The target was a DUF1579 domain-containing protein from Sphingopyxis.

Target sequence: MGGGGLIAPATPAESPSLAAWHGSWSGAGEAFGKPATATLEIAPGEGGATSLAYRLSIDGTPPVHYSAEADYGLDTKGRVSGKWTDSYGRTRPVSGGIEGPVWWTHWGSADVEIGRSTYALDTDGTLTVSDSVLQADGGWRVFAVLHYRRNKG

Starting nanobody, numbered sequentially along the chain: QVQLVESGGGSVQAGGSLRLSCAASGRTFIIGIMAWFRQAPGKERENVAVISRFSGRTYYAESVKGRFTISRDNAKNTVYLQMNSLKPEDTAVYYCAAIVGIPGGSRDPSDYDYWGQGTQVTVSS

Predicted complex (target, then binder):
Amino acid sequence: MGGGGLIAPATPAESPSLAAWHGSWSGAGEAFGKPATATLEIAPGEGGATSLAYRLSIDGTPPVHYSAEADYGLDTKGRVSGKWTDSYGRTRPVSGGIEGPVWWTHWGSADVEIGRSTYALDTDGTLTVSDSVLQADGGWRVFAVLHYRRNKG
Amino acid sequence: QVQLVESGGGSVQAGGSLRLSCAASGRTFIIGIMAWFRQAPGKERENVAVISRFSGRTYYAESVKGRFTISRDNAKNTVYLQMNSLKPEDTAVYYCAAIVGIPGGSRDPSDYDYWGQGTQVTVSS
């Protein structure tokens, strides 16, 4: 699929889309070195946007809960922009893109912390979401990985 | 869920040094960012330094760059503020603060979820 900086013949006219990620998802994995479960609701939003609702439960006594909502816009070149608002009342701008079965977002700032999330669709119907931070040495450190399947609906 | 306790404050002459400590307890694995703020009489609370627990990246307010160093000991769930070449204008109550959840640092005190009780630093001429 071509982008603004790429010159390639168009195949059948299709705009980049987050529709492949739409769904009600339930997942499990690890966050911050602890077992975790989560849900994602990814759906069409207003004005062609995509909405996302995230609920995370990290194992513990009692469990730690985190939730967030996001709205994403997508341009004709597959560039993603939006904001992420969490259960602590924090709102962050988010930017990213789509390439094939992978949708990524970057968040934070070079002043303190730069993070990345990847939403990778697998051919077996699973969605893997990985969250990482950019370390001072230039490497990425993963702090959460969850594997989701669509809920029956 | 998280408690923060500062220590190491006190009185020192200008040019001197102090080291502040902030020990975190409770569900510390959820802490992504720790920071020091300070508040002088009659002034708003201001960020002094920030450190990411996971990445090790740091930020310093311009007024303290080159004099203060923030550091961490993740095994002890503790952050430190080494304050060198202290000036009378560094006199303030110093607060430790933390952001939990998905990482993303901030200099805005309203983004911080947990706060310590504060420790007084007094720098005399």
């Amino acid at each position: 699929m071509g982008g603004g900086g790429l010159i390639a013949p168009a195949t059948p006219a299709e705009s980049p889309s987050l529709a492949a990620w739409h769904g009600s998802w339930s997942g499990a994995g690890e966050a911050f070195g602890k077992p975790a479960t989560a849900t994602l609701e990814i759906a069409p939003g207003e004005g062609g946007a995509t909405s996302l609702a995230y609920r995370l439960s990290i194992d513990g006594t009692p469990p730690v809960h985190y939730s967030a909502e996001a709205d994403y816009g997508l341009d004709t070149k597959g560039r993603v922009s939006g904001k992420w608002t969490d259960s602590y009342g924090r709102t962050r701008p988010v930017s990213g893109g789509i390439e094939g079965p992978v949708w990524w977002t970057h968040w934070g700032s070079a002043d303190v912390e730069i993070g990345r999330s990847t939403y990778a669709l697998d051919t077996d119907g699973t969605l893997t979401v990985s969250d990482s931070v950019l370390q001072a040495d230039g490497g990425w450190r993963v702090f959460a990985v969850l594997h989701y399947r669509r809920n029956k609906g | 869920q998280v408690q923060l306790v500062e220590s190491g404050g006190g009185s020192v002459q200008a040019g001197g040094s102090l080291r502040l400590s902030c020990a975190a307890s409770g569900r510390t694995f959820i802490i992504g960012i720790m920071a020091w703020f300070r508040q002088a009489p009659g002034k708003e609370r201001e960020n002094v330094a920030v450190i990411s627990r996971f990445s090790g990246r740091t930020y310093y307010a311009e007024s303290v760059k080159g004099r203060f160093t923030i550091s961490r000991d993740n095994a002890k769930n503790t952050v430190y503020l080494q304050m060198n070449s202290l000036k009378p204008e560094d006199t303030a109550v110093y607060y430790c603060a933390a952001i939990v959840g998905i990482p993303g640092g901030s200099r805005d005190p309203s983004d911080y979820d947990y706060w310590g009780q504060g420790t007084q630093v007094t720098v005399s001429s």

All structures and outcomes here are unverified predictions from a structural model, not measurements.

P103R+D111E, both in the binder's CDR3, was computed to be neutral against the starting design, which remained the reference. P103 had packed against target W107, E113, V133 and F143. Arginine moved over to target Y88, R90 and R92, bringing its positive charge close to R90. Binder E111 formed a salt bridge with that same R90, so gains and losses may have cancelled.

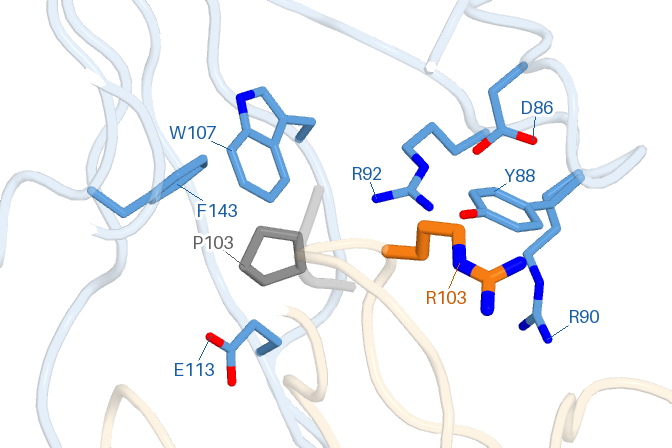
P103R near target Y88, R90, R92 and W107, with the old side chain gray, the new one orange and target residues blue. These views use one predicted model apiece and draw its polar contacts as dashes; the text goes by what most predictions agree on, which may be fewer bonds.

R27H+P103W was computed to be unfavorable. In CDR1, histidine reproduced the arginine's contacts with target P62 and V64. Tryptophan at 103 touched only target R92, and binder S55 lost its hydrogen bond to target E113. The contacts pointed to a poorly fitting tryptophan as the likelier cause.

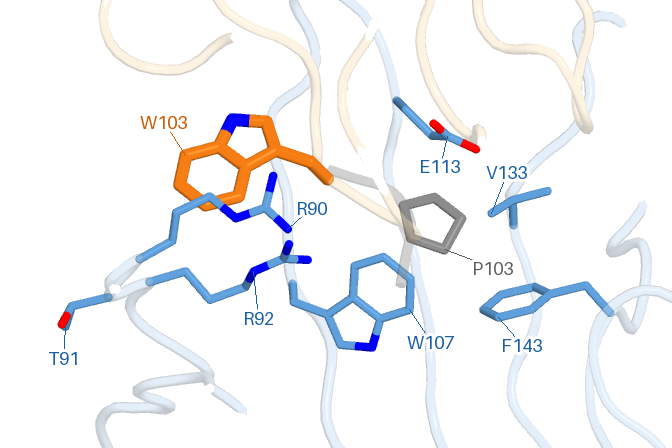
P103W near target R92, W107, V133 and F143.

F54I+P103K was computed to be favorable and became the reference. In CDR2, I54 traded the phenylalanine's contact with target F32 for packing against target V133, R141 and F143. K103 lay against target W84 and W107 and hydrogen-bonded to target S117. Lysine plausibly suited this spot because its hydrocarbon stem can cover aromatic rings while its amine reaches a hydroxyl. Either substitution could have supplied the gain.

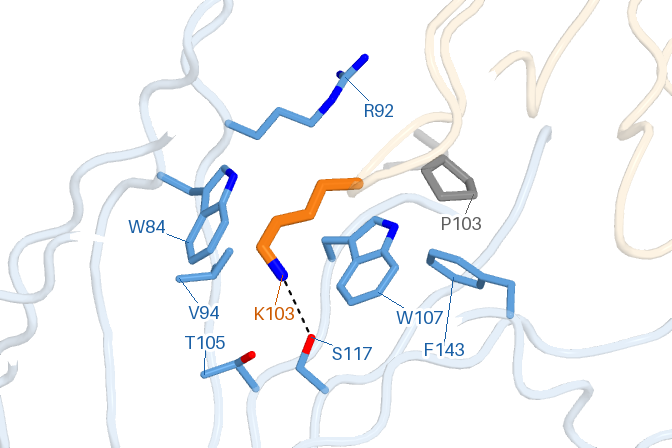
P103K near target W84, R92, W107 and S117.

For R27Q+Y114H, the computed effect was neutral, and the reference stayed. Q27 preserved the hydrogen bond to the backbone of target P62 and the packing on target V64, suggesting that a positive charge was unnecessary there. In CDR3, H114 gave up only a glancing contact with target Y88.

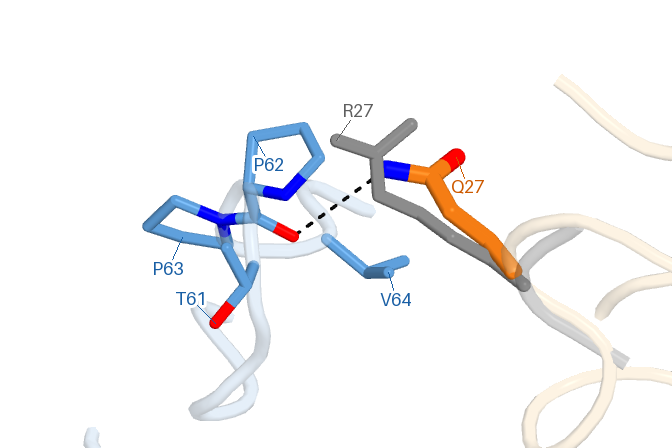
R27Q near target P62 and V64.

S52V, alone in CDR2, was computed to be strongly unfavorable. The serine hydroxyl had hydrogen-bonded to target E113, whereas valine could only rest against it. Binder S55 lost its bond to E113 too. The likely cost was crowding a carboxylate with a nonpolar group while removing its polar partners.

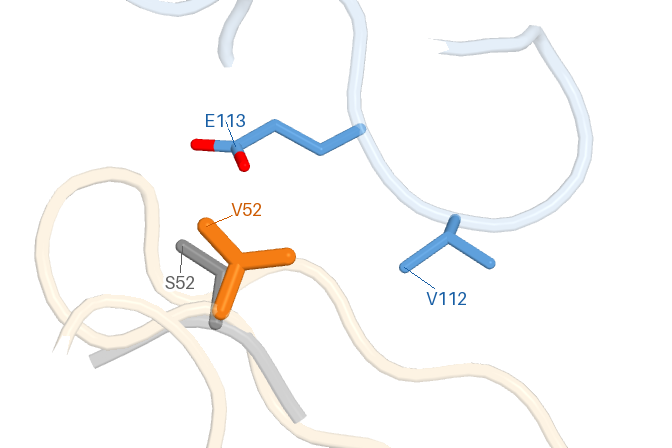
S52V near target V112 and E113.

I102G+K103G came out neutral in the computation and was not kept. Gone were I102's packing on target F32 and Y66 and K103's side-chain contacts. Instead, the backbone of binder residues 102 to 104 made new hydrogen bonds with target W107 and E113. A more flexible CDR3 apparently compensated by settling differently.

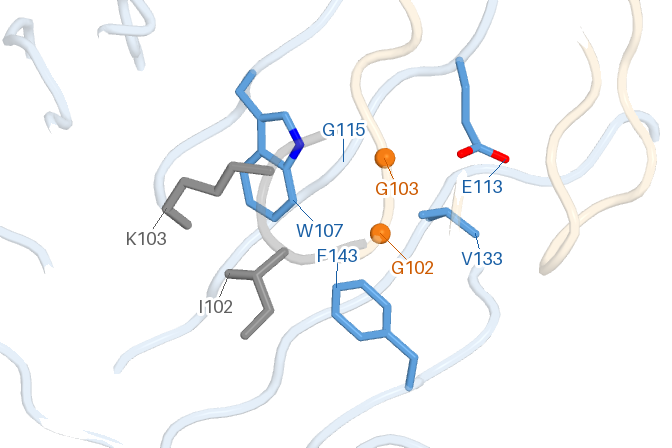
K103G and I102G near target W107, E113 and F143, with the old binder laid onto the new pose.

Y112F, which removed a hydroxyl in CDR3, was computed to be favorable and became the reference. Neither ring made steady contact with the target, so direct contacts did not explain the gain. Binder V100 regained a backbone hydrogen bond to target R90, and I102 picked up target F143, perhaps reflecting a subtle change in loop shape.

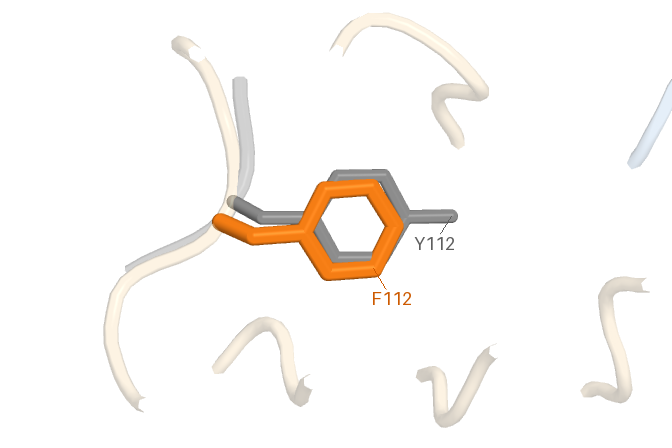
Y112F, with no target residue close enough to be drawn.

With S52E+G105Q, the computed effect was strongly unfavorable. The model could not place the binder reliably, so the new contacts were unknown. Glutamate replaced a hydrogen-bond donor to target E113 with a like charge, making repulsion a reasonable suspicion. Glutamine also added bulk in CDR3, where G105 had just brushed target R92 and V112.

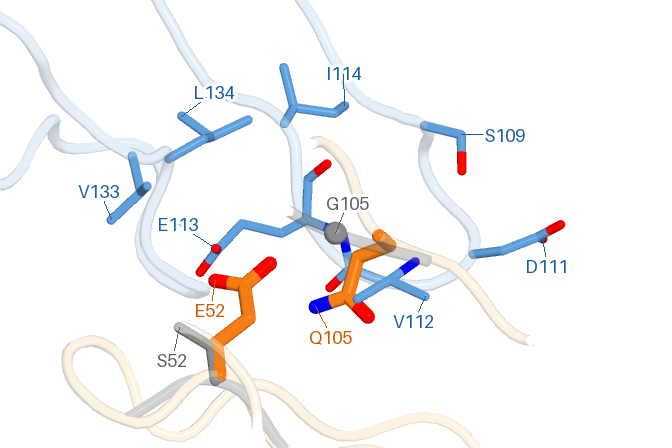
S52E and G105Q near target V112 and E113, with the variant laid onto the earlier design's pose.

S55E+V100I was computed to be strongly unfavorable. In CDR2, E55 gained a salt bridge with target R141 but lost the serine's hydrogen bond to target E113 and its packing on target V133. In CDR3, I100 still touched target Y88 but lacked the backbone bond to target R90. The salt bridge evidently did not offset the losses, possibly because it put another acid near E113.

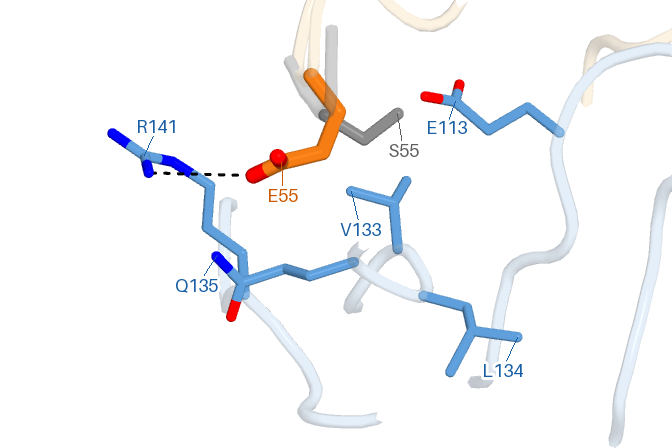
S55E near target E113, Q135 and R141.

The CDR3 pair I99V+I102T was computed to be unfavorable. Position 99 stayed at the fringe of target R90. I102 had packed among target F32, Y54, Y66 and F143, whereas the smaller, polar threonine shifted toward target W107, E113 and V133. K103 also lost its bond to target S117. The loop seemed to surrender aromatic packing without enough in return.

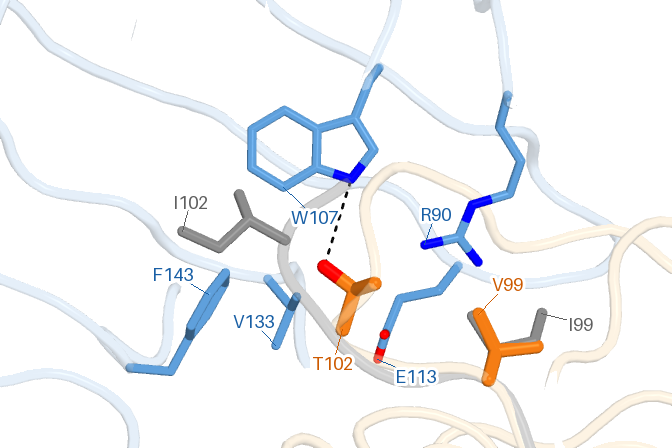
I102T and I99V near target R90, W107, E113 and V133, with the old binder laid onto the new pose.

Introducing adjacent prolines with K103P+G104P was computed to be strongly unfavorable. K103 had packed on target W84, V94 and W107 and bonded to target R92 and S117. P103 only grazed R92 and W107, while P104 leaned on R92. Proline had made good contacts at 103 in the starting design, so the stiffness of the pair may have mattered as well as the missing lysine.

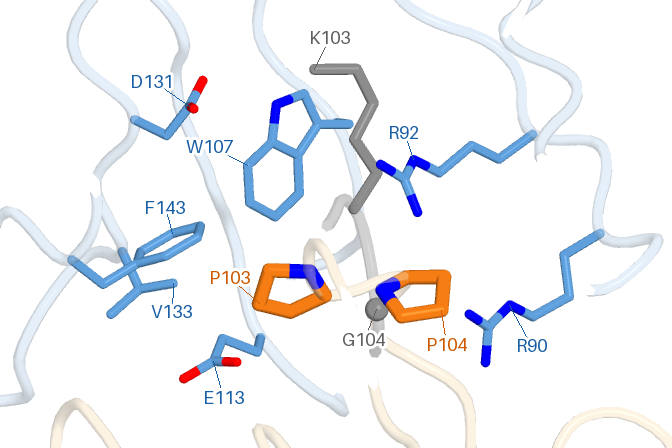
K103P and G104P near target R92 and W107.

K103R by itself was computed to be unfavorable. Arginine kept most of lysine's contacts and added a hydrogen bond to target Y119 and a salt bridge with target D131. However, it no longer packed on target V94, while binder F29 came off target V64 and I102 came off target F143. The larger head group may have won its polar contacts at the expense of the surrounding fit.

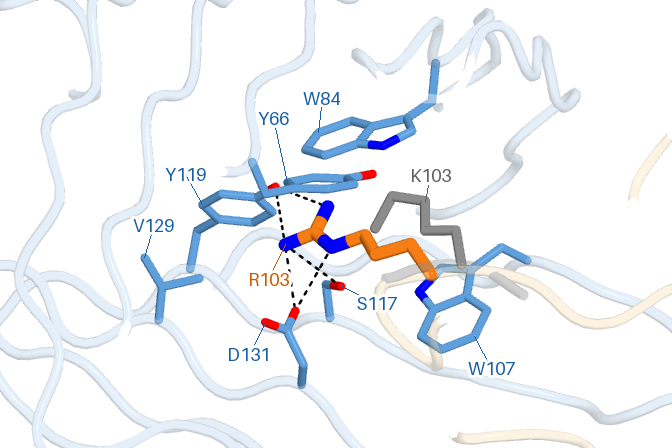
K103R near target W84, W107, S117, Y119 and D131.

For R57S+K103V, the computed outcome was unfavorable. In CDR2, S57 lost the arginine's hydrogen bond to the backbone of target A110 and only skimmed target L134 and A136. V103 touched target W84 and R92 but no longer reached V94, W107 or S117. Both side chains were probably too short to replace those contacts.

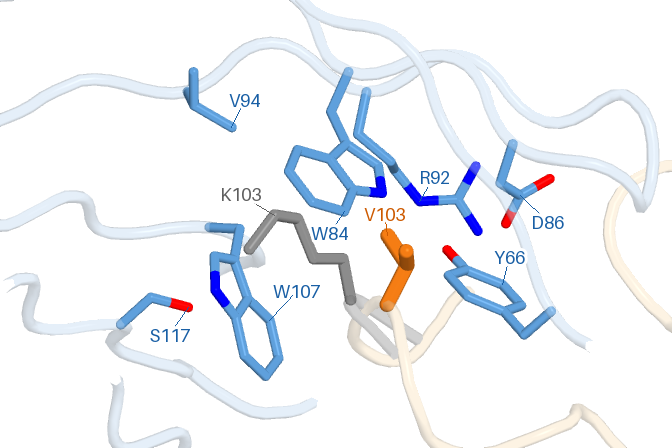
K103V near target W84, R92, W107 and S117.

I102L+K103V was computed to be unfavorable. V103 again touched just target W84 and R92. L102 kept target F143 but lost target F32, Y54 and Y66, hinting that branching mattered along with hydrophobicity. The effect of leucine could not be separated from that of valine.

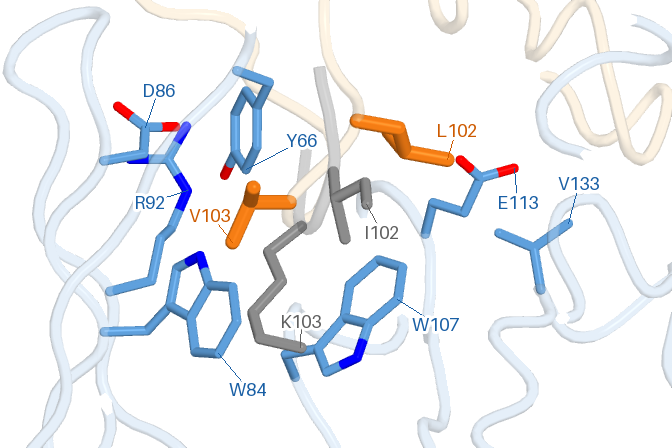
I102L and K103V near target Y66, W84, R92 and W107.

The computed effect of I30Q+S52G was unfavorable. In CDR1, polar Q30 loosened the isoleucine's hydrophobic contact with target V64. G52 had no hydroxyl to offer target E113. The drop was smaller than with valine or glutamate at 52, perhaps because glycine added neither bulk nor charge.

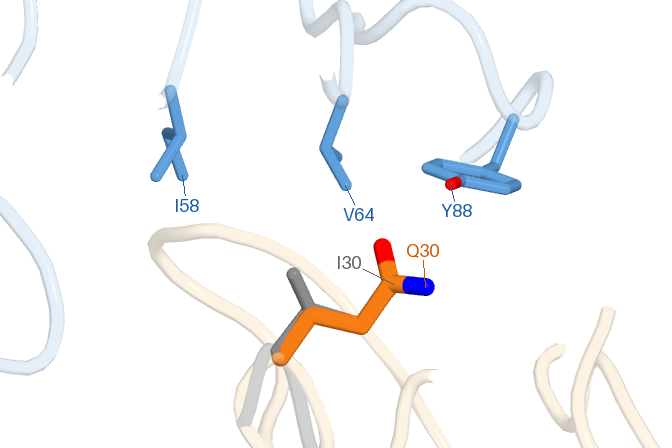
I30Q near target I58, V64 and Y88.

R53K+K103R was computed to be unfavorable. Neither residue at CDR2 position 53 held a steady target contact. R103 again reached target D131 and lost target V94, this time also dropping the backbone bond to target R92. Binder F29 left target I58, and binder D113 left target Y88. This agreed with the result for K103R alone.

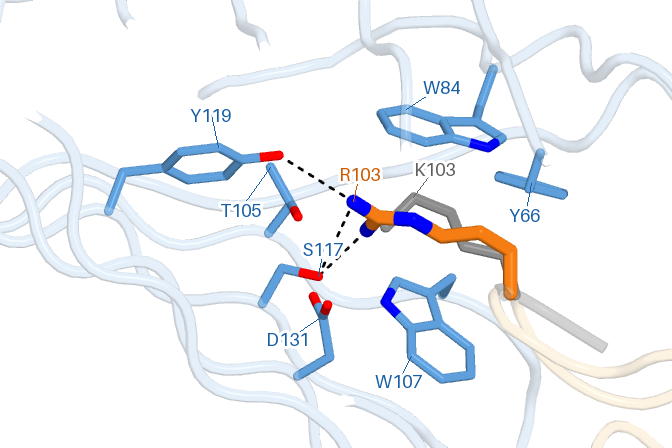
K103R near target W84, W107, S117 and D131.

The charge reversal R57D was computed to be strongly unfavorable, and no reliable pose emerged. Arginine had hydrogen-bonded to the backbone of target A110, in a loop that also carries target D111 and E113. Aspartate could not donate that bond and was probably repelled by those acids.

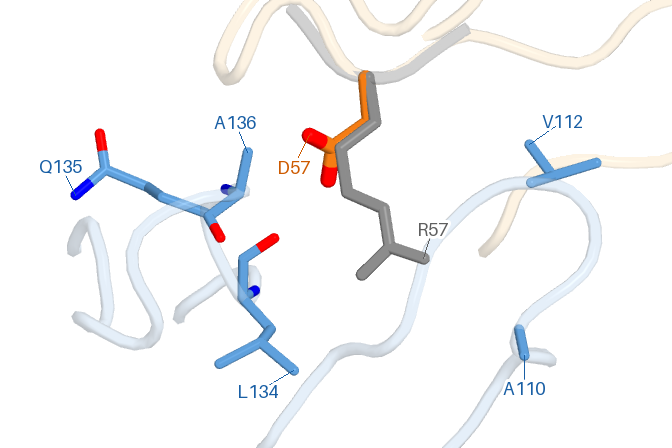
R57D near target A110, V112 and A136, with the variant laid onto the earlier design's pose.

G32L+I33L, in CDR1, was computed to be favorable and became the reference. Binder G32 had made no steady contact, whereas L32 packed against target F32 and F143. L33 drew back from target E113, and I102 relinquished target F143. Filling space beside the aromatic rings was the likeliest benefit, although L32 was not tested alone.

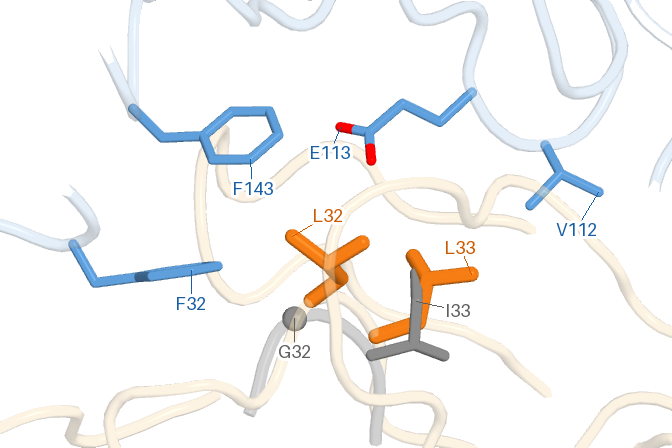
G32L and I33L near target F32, V112, E113 and F143.

The best design carried G32L+I33L+F54I+P103K+Y112F. It was computed to be strongly favorable relative to the start, with a confidently predicted interface.

Final sequence: QVQLVESGGGSVQAGGSLRLSCAASGRTFIILLMAWFRQAPGKERENVAVISRISGRTYYAESVKGRFTISRDNAKNTVYLQMNSLKPEDTAVYYCAAIVGIKGGSRDPSDFDYWGQGTQVTVSS

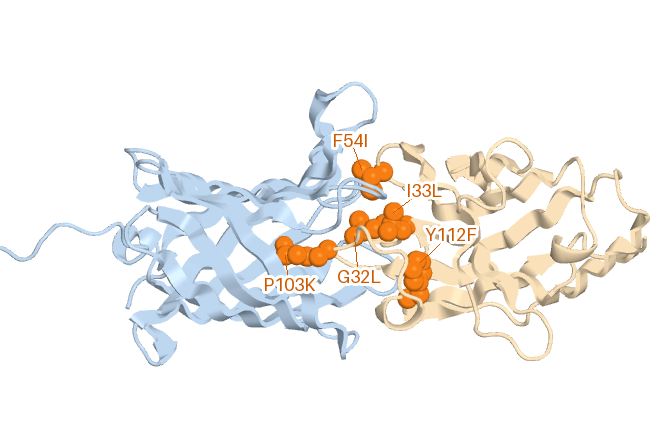
The whole final complex, with the target pale blue, the binder pale orange and side chains that differ from the start as orange spheres.

Overall, the predictions favored aliphatic side chains at binder 32, 54 and 102 against the target's hydrophobic surface around F32, Y66, V133 and F143, with binder F29 and I30 covering target V64. At 103 they favored lysine, lying along target W84, V94 and W107 and reaching S117, although paired glycines at 102 and 103 did about as well. Phenylalanine was preferred to tyrosine at binder 112, apparently for indirect reasons.

Around the target's acidic loop, the predictions favored small hydroxyls at binder 52 and 55 to bond with E113, and arginine at 57 to reach the A110 backbone. The best design also paired binder R107 with target D111, and binder D111 and D113 with target R92 and R90, respectively. Binder 27 tolerated glutamine.

The predictions argued against acids at binder 52, 55 or 57, valine at 52, arginine or valine in place of K103, and consecutive prolines at 103 and 104, though several of these were tested only in pairs. An added salt bridge was no guarantee of improvement when existing packing or hydrogen bonds were lost.